Side-chain substitutions on a two-helix minibinder against a cytidyltransferase-like domain

The target is a cytidyltransferase-like domain-containing protein, and the site considered here poses a mixed chemical problem. Greasy side chains (Val19, Ile22, Phe52, Met53, Ile61, Leu65) lie among acidic ones (Asp54, Asp57, Glu60, Glu63) and polar ones (Asn26, Asn64, Ser66). A binder must cover the former without leaving the latter unpaired. All structures and all changes in binding reported here are computed, not measured.

Target sequence: MEIKKRKVIVSGGFDPLHVGHIRMFNDASLLGDLVVLLNSDAWLIKKKGYNFMDWEDKKEIIENLSCVSEVFDFEDDEFGSANNGLIKVAKKYPDCEIIFANGGDRTSDNIPEIPCCEKYGIKMVWNIGGGKARSSSDLVKKAEEFKKEL
Starting minibinder sequence: HSDSSFSIEEEVEELKLLLEYVKEQIIEKSKREGDGAGSEERVERALKRIESIFFKLEEKILNQ

Backbone model:
Amino acid sequence: MEIKKRKVIVSGGFDPLHVGHIRMFNDASLLGDLVVLLNSDAWLIKKKGYNFMDWEDKKEIIENLSCVSEVFDFEDDEFGSANNGLIKVAKKYPDCEIIFANGGDRTSDNIPEIPCCEKYGIKMVWNIGGGKARSSSDLVKKAEEFKKEL
Amino acid sequence: HSDSSFSIEEEVEELKLLLEYVKEQIIEKSKREGDGAGSEERVERALKRIESIFFKLEEKILNQ
């Protein structure tokens, strides 16, 4: 039986960073050395029309967490996927078992990282971080407050 | 509407809790890496940078 060092990857814009993201990082780090793929400010602007925190500020916070081993940038692709980051980690750590950990609100339908993970031998895991309870709660609270003001 | 304590005030309070957690993490990482000369100064600078980032974020939250 061979025991390999494990790298676990999470990806996202994490903007703004909040405690729910920290909990997800802690959970993911139980699987191995945590590598965070941090999407660019340009990716966030394309996705939601703005970015709230600068990339460098988020990187500095995240890399100082004891559960995080590394934070990488990566080039955006036309799908908005993490593929270029995943490939970067696989090439850097060819002797490691590599896991791509996904939050509980991702569905398996049309996920562009699946072919990439198959090609590079990256295992995908799901439901890290206990789903979306914190973020959904915040959205509901803000929506209810807005409705009462009308 | 809810008791409105969740809005801006809840976001700022959560941010302050996160700030304190990150400061603890910086100190914890410094202890694990073993310290050479000047490590207290490096930790102090890292704490100040983190505080600066969080003050900037708080300002953005308050002005949204």
């Amino acid at each position: 039986m061979e025991i390999k060092k494990r790298k676990v990857i999470v990806s996202g814009g994490f903007d703004p960073l909040h405690v729910g993201h920290i909990r997800m990082f802690n959970d993911a780090s139980l699987l191995g050395d945590l590598v965070v793929l941090l999407n660019s400010d340009a990716w966030l602007i394309k996705k939601k029309g703005y970015n709230f925190m600068d990339w460098e500020d988020k990187k500095e916070i995240i890399e100082n967490l004891s559960c995080v081993s590394e934070v990488f940038d990566f080039e955006d692709d036309e799908f908005g996927s993490a593929n270029n980051g995943l490939i970067k980690v696989a090439k850097k750590y060819p002797d490691c078992e590599i896991i791509f950990a996904n939050g509980g609100d991702r569905t398996s339908d049309n996920i562009p990282e699946i072919p990439c993970c198959e090609k590079y031998g990256i295992k995908m895991v799901w439901n890290i971080g206990g789903g979306k309870a914190r973020s959904s709660s915040d959205l509901v609270k803000k929506a209810e407050e807005f409705k009462k003001e009308l | 509407h809810s008791d409105s304590s969740f809005s801006i005030e809840e976001e700022v309070e959560e941010l302050k809790l996160l700030l304190e957690y990150v400061k603890e993490q910086i100190i914890e990482k410094s202890k694990r890496e073993g310290d050479g000369a000047g490590s207290e100064e490096r930790v102090e600078r890292a704490l100040k940078r983190i505080e600066s980032i969080f003050f900037k974020l708080e300002e953005k939250i308050l002005n949204q």

In the starting model, two binder helices share the work. On helix 1, Leu18, Tyr21 and Val22 pack on target Ile22, Ile61 and Leu65, while Gln25 and Lys29 hydrogen-bond to the loop that follows. On helix 2, Ile50, Ile53 and Phe54 cover target Ile61, Arg49 and Lys56 form salt bridges with Glu60 and Asp57, and Leu57 and Lys60 reach Phe52. This design is the first baseline.

(1) The first mutant carries D3F, Y21A and A46I. Binder Asp3, in a loop, and Ala46, on helix 2, have no steady target contact; Tyr21, on helix 1, packs on target Ile22 and Leu65. Predicted binding is stronger, and this mutant becomes the baseline. Ala21 and Phe3 touch nothing steadily, but Ile46 packs on target Asn64. The pose shifts: Leu18 now also reaches Leu17 and Val19, while Glu14 loses its contacts with Val19 and Arg134. The gain cannot be assigned to any one substitution.

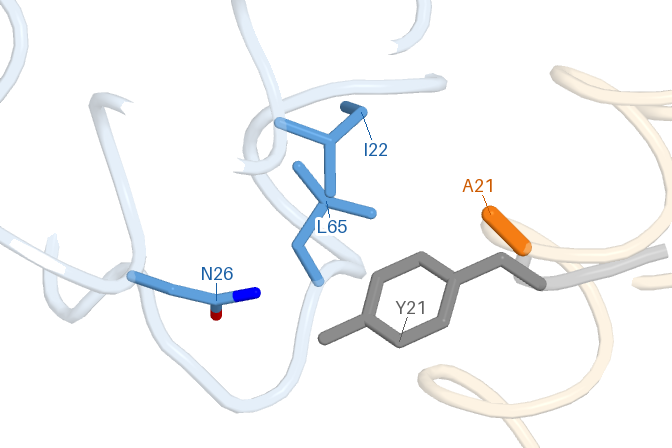
Y21A on the binder, with the old side chain in gray, the new one in orange and target residues Ile22, Asn26 and Leu65 in blue. Only one of the repeated predictions is pictured each time, with dashes for its possible hydrogen bonds; the discussion ignores those that don't recur across predictions.

(2) The next mutant combines L18A, Q25E and E28L, all on helix 1. Leu18 packs on target Leu17, His18, Val19 and Ile22; Gln25 hydrogen-bonds to Asn26, to Ser66 and to the backbone of Ser66 and Cys67; Glu28 hydrogen-bonds to Ser66. There is a large predicted loss, and the baseline stands. The model no longer places the binder with confidence, so new contacts cannot be read. A smaller residue 18 and a greasy residue 28 plausibly both cost something, but their shares are unknown.

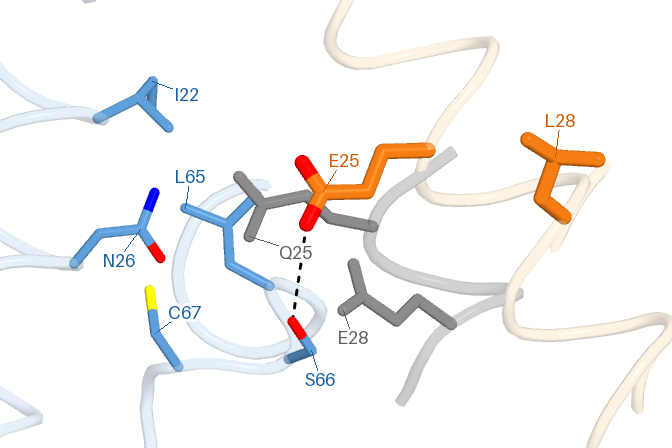
Q25E and E28L beside target residues Ile22, Asn26, Leu65, Ser66 and Cys67.

(3) Three conservative substitutions follow: E28D, K29R and I61V. In the baseline, Glu28 bonds to target Ser66, Lys29 hydrogen-bonds to the backbone of Glu63 and Val68, and Ile61, near the end of helix 2, only grazes Phe52. Predicted binding is essentially unchanged, and the baseline is kept. Asp28 keeps the Ser66 contact, Arg29 adds the backbone of Leu65, and Val61 packs on Phe52. Charge is preserved at both polar positions, which probably explains the tolerance.

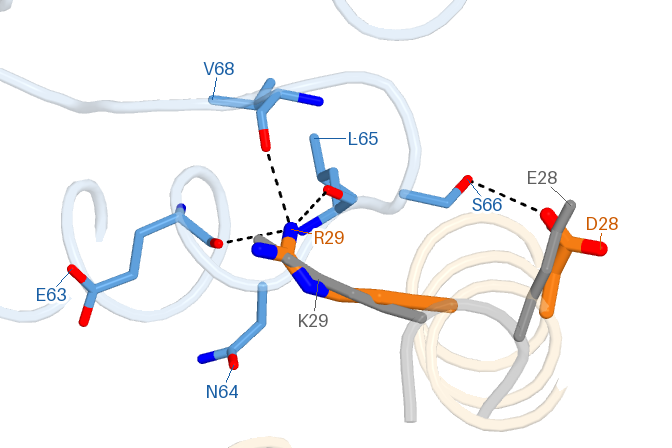
K29R and E28D beside target residues Glu63, Asn64, Leu65, Ser66 and Val68.

(4) L17F, E28D and I53N come together in this mutant. Leu17 lightly touches target Val19, Glu28 bonds to Ser66, and Ile53, mid-helix 2, packs on Asp57, Glu60 and Ile61. Predicted binding is much weaker, so the baseline does not change. No reliable placement emerges. E28D also sits in the neutral mutant 3, so suspicion falls on the other two; a polar Asn53 is a poor match for Ile61, though L17F is not excluded.

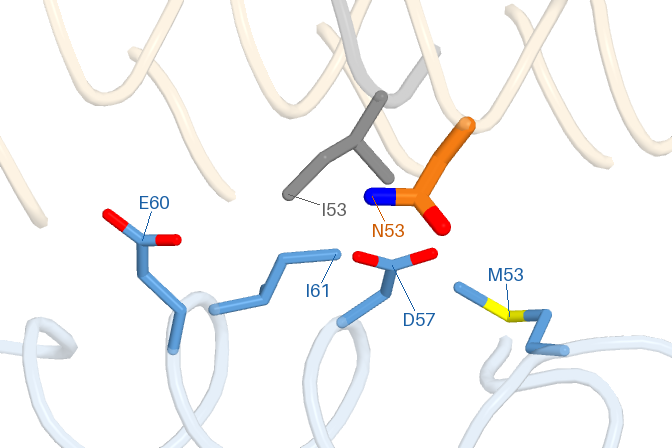
I53N beside target residues Met53, Asp57, Glu60 and Ile61.

(5) Here the substitutions are K29T, I46Q and K60M. Lys29 holds the backbone of target Glu63 and Val68, Ile46 packs on Asn64, and Lys60 hydrogen-bonds to the backbone of Phe52 while packing on its ring. The result is a large predicted loss; the baseline remains. The pose is too uncertain to interpret, but two positive charges disappear next to an acidic surface, a likely contributor.

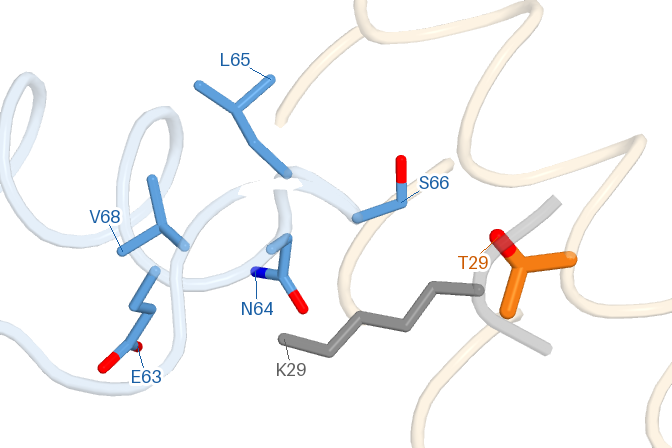
K29T, laid onto the earlier design's pose, beside target residues Glu63, Asn64, Leu65, Ser66 and Val68.

(6) E28D returns, now with K29E and L57M. Glu28 and Lys29 make the contacts already described, and Leu57 packs on target Phe52 and Met53. Predicted binding is weaker, and the baseline is retained. Met57 keeps both of its partners, but Glu29 loses the backbone hydrogen bonds, Asp28 loses Ser66, and the neighboring Arg32 lets go of the Ser66 backbone. Reversing the charge at position 29, close to target Glu63, is the likeliest cause.

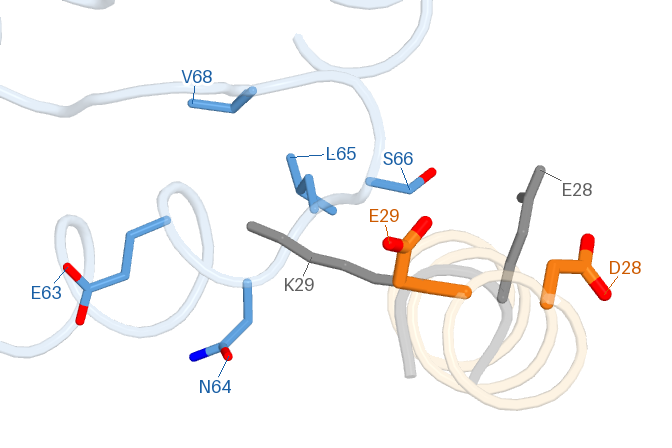
K29E and E28D beside target residues Glu63, Asn64, Leu65, Ser66 and Val68.

(7) F3D restores the original loop residue, which has no steady contact either way, while Q25Y and I50R alter the interface itself. Gln25 bonds to target Asn26 and Ser66; Ile50 packs on Glu60 and Ile61. Predicted binding drops sharply, leaving the baseline in place. The model offers no trustworthy pose. Tyr25 lacks the amide of Gln, and Arg50 puts a charge against Ile61; either could contribute.

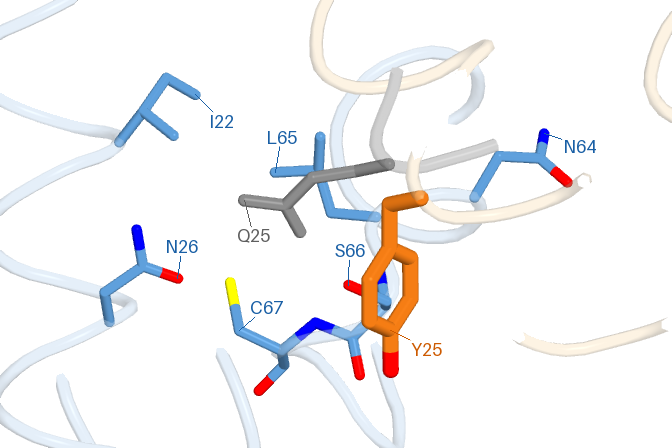
Q25Y, laid onto the earlier design's pose, beside target residues Ile22, Asn26, Asn64, Leu65, Ser66 and Cys67.

(8) L17W and V22Y enlarge two helix 1 residues, and R49N shortens one on helix 2. Leu17 brushes target Val19, Val22 packs on Ile61 and Leu65, and Arg49 forms a salt bridge with Glu60. The predicted loss is large, and the baseline carries on. With the binding mode unresolved, the cause stays open; added bulk at position 22 and the lost charge at 49 are both candidates.

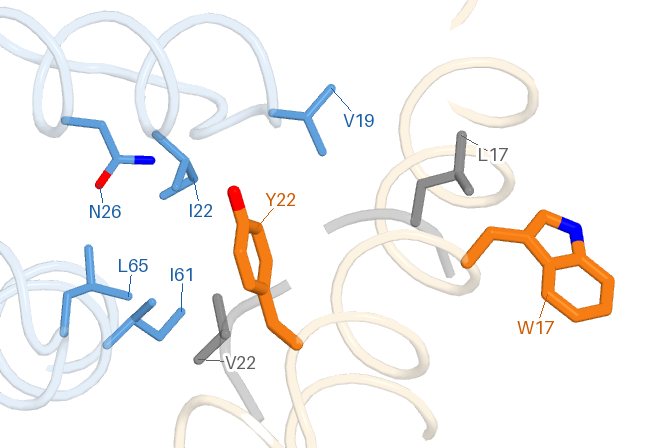
V22Y and L17W, laid onto the earlier design's pose, beside target residues Val19, Ile22, Asn26, Ile61 and Leu65.

(9) This mutant has L18K, R32K and I50T. Leu18 packs on target Leu17, His18, Val19 and Ile22; Arg32 hydrogen-bonds to the backbone of Ser66; Ile50 covers Glu60 and Ile61. Much weaker binding is predicted, and the baseline holds. Again no pose can be trusted. Two greasy contacts become polar, one of them charged, which suits this nonpolar patch badly; R32K keeps its charge and seems a less likely culprit.

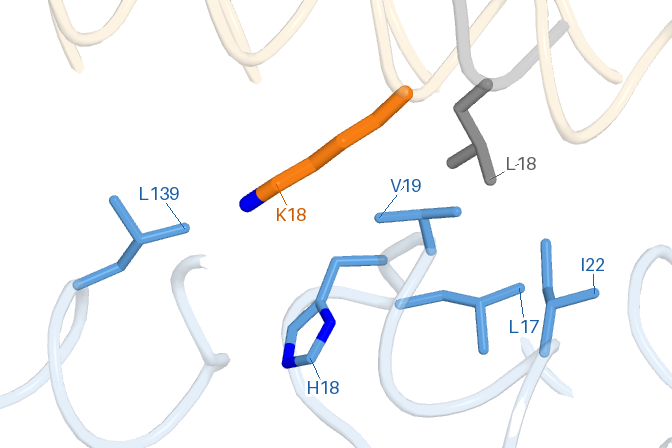
L18K beside target residues Leu17, His18, Val19, Ile22 and Leu139.

(10) I46T, I50M and I53V all fall on helix 2. Ile46 packs on target Asn64, Ile50 on Glu60 and Ile61, and Ile53 on Asp57, Glu60 and Ile61. There is a predicted loss, smaller than the preceding one, and the baseline is unchanged. Met50 keeps both partners, Val53 gives up Glu60, and Thr46 scarcely meets Asn64. Arg49 and Leu57 also lose packing. Less greasy surface at 46 and 53 is a reasonable explanation.

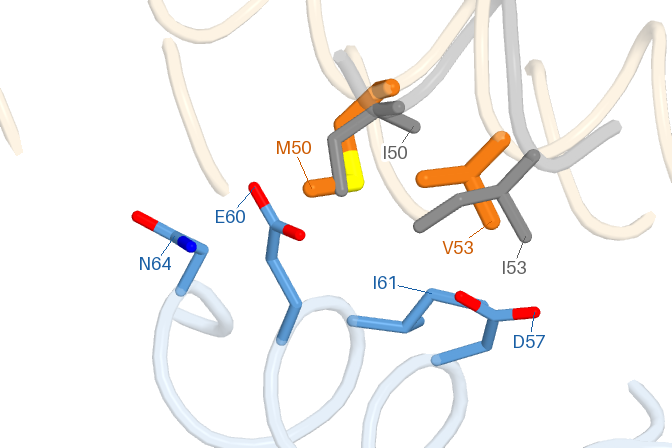
I53V and I50M beside target residues Asp57, Glu60, Ile61 and Asn64.

(11) R32M, I46V and R49L are tested next. Arg32 holds the Ser66 backbone, Ile46 packs on target Asn64, and Arg49 pairs with Glu60. Predicted binding is far weaker, so the baseline persists. Leu49 packs on Asp57, Glu60 and Ile61, and Val46 gains Ile61, but the pose shifts and Ile53 loses Asp57 and Ile61. Extra packing evidently does not compensate, perhaps because two positive charges are gone.

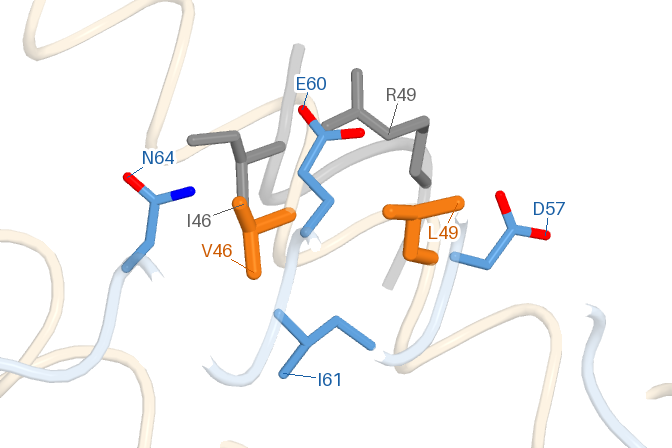
R49L and I46V, with the old binder laid onto the new pose, beside target residues Asp57, Glu60, Ile61 and Asn64.

(12) Q25Y reappears with K29R and F54Y. Gln25 and Lys29 bond to the target loop as before, and Phe54 packs on target Ile61. A large predicted loss results, and the baseline is not replaced. No dependable pose is found. K29R is tolerated in mutant 3, so Q25Y, with its missing amide, or F54Y, with a hydroxyl added near Ile61, is the more likely source.

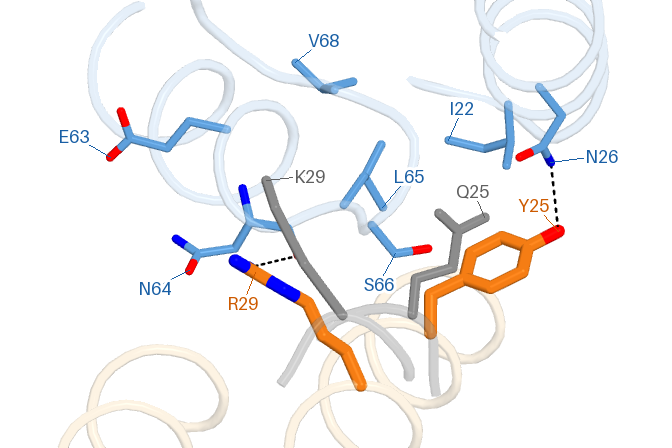
Q25Y and K29R beside target residues Ile22, Asn26, Glu63, Asn64, Leu65, Ser66 and Val68.

(13) R32S, R49N and K60I each remove a positive charge. Arg32 reaches the backbone of target Ser66, Arg49 pairs with Glu60, and Lys60 bonds to the backbone of Phe52. Predicted binding is weaker, and the baseline stays. Ser32 finds no partner; Asn49 replaces the salt bridge with a hydrogen bond to Glu60; Ile60 retains only the packing on Phe52. The loss fits the missing charges, without separating them.

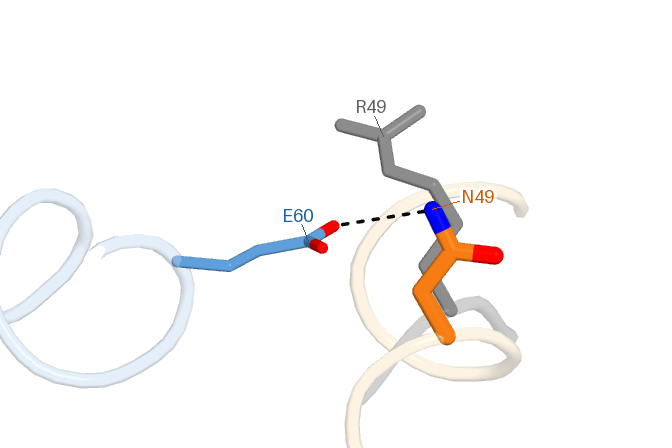
R49N beside target residue Glu60.

(14) Q25E, K29R and R49L are combined in this mutant. Their baseline contacts are the Asn26 and Ser66 bonds, the backbone of target Glu63 and Val68, and the Glu60 salt bridge. Predicted binding is much weaker, and the baseline survives. Glu25 barely meets Ser66, Leu139 and Lys142. Leu49 packs on Ile61, yet the pose shifts and Val22 loses Ile61 and Leu65. Exchanging the Gln25 amide for a negative charge probably matters, as may the lost Arg49.

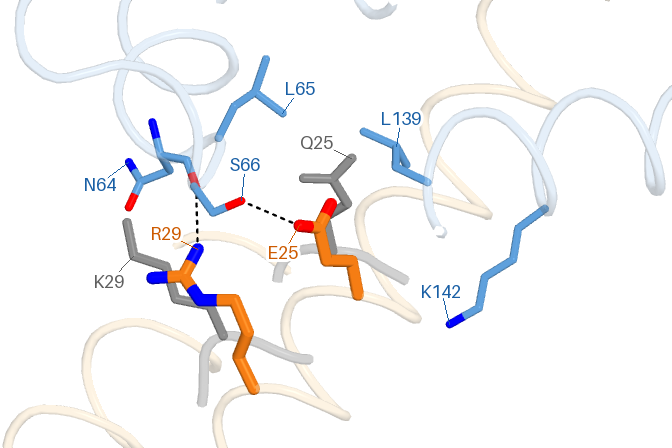
Q25E and K29R, with the old binder laid onto the new pose, beside target residues Asn64, Leu65, Ser66, Leu139 and Lys142.

(15) Q25F, E28P and R32L replace three polar helix 1 residues, all of which bond to target Ser66 or its backbone. The predicted loss is large; the baseline is kept. Phe25 hardly touches Ser66, Pro28 and Leu32 have no steady contact, and Lys29 loses the Glu63 backbone. Nonpolar side chains cannot replace these hydrogen bonds, the simplest reading of the result.

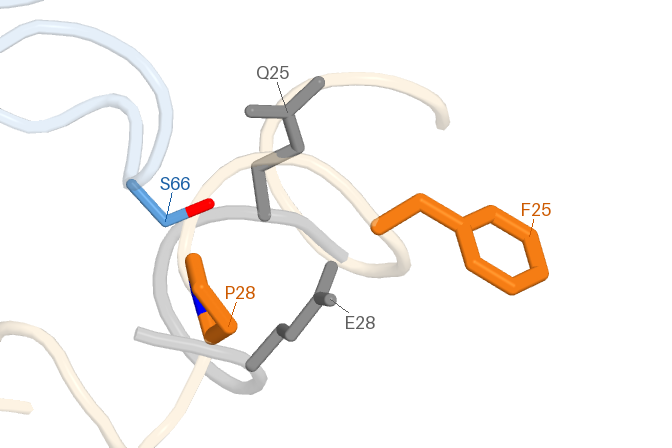
Q25F and E28P, with the old binder laid onto the new pose, beside target residue Ser66.

(16) R32Y, K56Y and K60V again take away positive charge. Arg32 holds the Ser66 backbone, Lys56 forms a salt bridge with target Asp57, and Lys60 bonds to the Phe52 backbone. Predicted binding is far weaker, and the baseline remains. Tyr32 and Tyr56 make no steady contact, and Val60 merely packs on Phe52. The lost charge pairing with Asp57 is a plausible part of the cause.

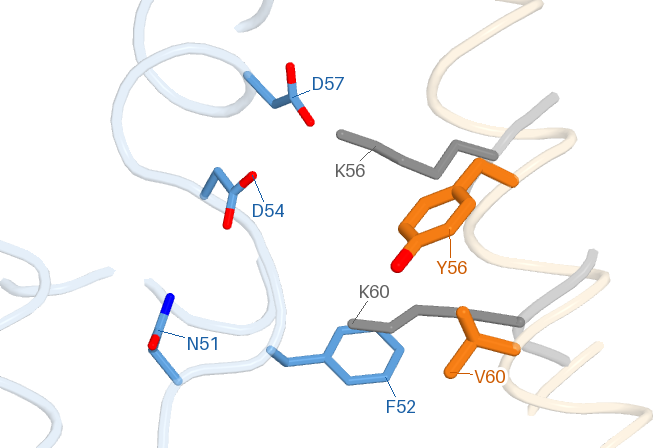
K60V and K56Y beside target residues Asn51, Phe52, Asp54 and Asp57.

(17) The last mutant has S4A, L57Y and I61A. Ser4, in a loop, touches nothing steadily; Leu57 packs on target Phe52 and Met53; Ile61 grazes Phe52. Predicted binding is stronger, and this mutant becomes the baseline. Tyr57 keeps both greasy partners, adds packing on Asp57, and hydrogen-bonds to Asp57 and to the backbone of Asp54. Ala61 still only grazes Phe52. Tyr57, both aromatic and polar, is the likeliest source of the gain, though it is not tested alone.

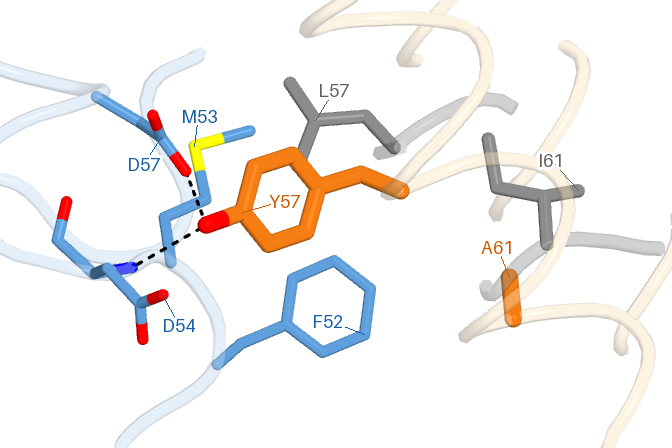
L57Y and I61A beside target residues Phe52, Met53, Asp54 and Asp57.

Mutant 17 is therefore the best design overall. It carries D3F, S4A, Y21A, A46I, L57Y and I61A, and its predicted binding is stronger than that of the starting design.

Final minibinder sequence: HSFASFSIEEEVEELKLLLEAVKEQIIEKSKREGDGAGSEERVERILKRIESIFFKYEEKALNQ

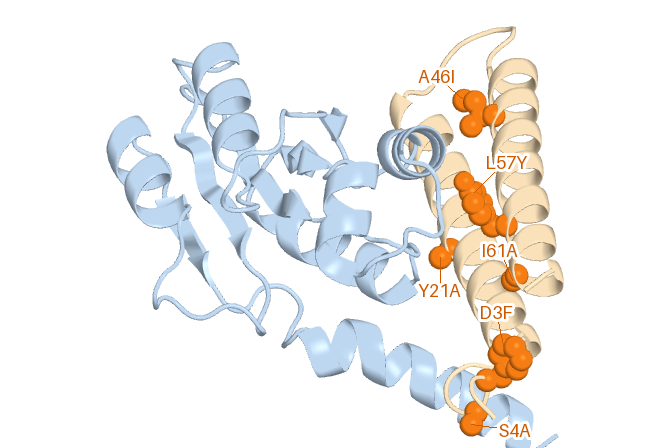
The whole final complex, with the target in pale blue, the binder in pale orange and the side chains that differ from the start as orange spheres.

What this target wants from a binder, as far as the predictions show, is a greasy core framed by well-placed polar and positive groups. They favor nonpolar side chains at binder positions 18, 22, 50, 53 and 54, against target Ile22, Ile61 and Leu65; mutants with polar or charged replacements at 18, 50 or 53 all lose, and even the milder I50M and I53V appear in a weaker one. Position 25 favors Gln: Glu, Tyr and Phe all occur only in mutants with large losses. Position 29 favors a positive charge, with Arg acceptable in one neutral mutant, and position 28 accepts Asp there too. Arg32, Arg49, Lys56 and Lys60 are best left in place, since every mutant that replaces one is weaker, although always in company. Position 57 favors Tyr, which serves Phe52 and the neighboring acidic residues together, while position 61 tolerates smaller side chains. The things to avoid are negative charge near Glu63, polar groups against Ile61, and trading salt bridges for grease. Because substitutions are always made in threes, these preferences remain inferences until each is tested singly.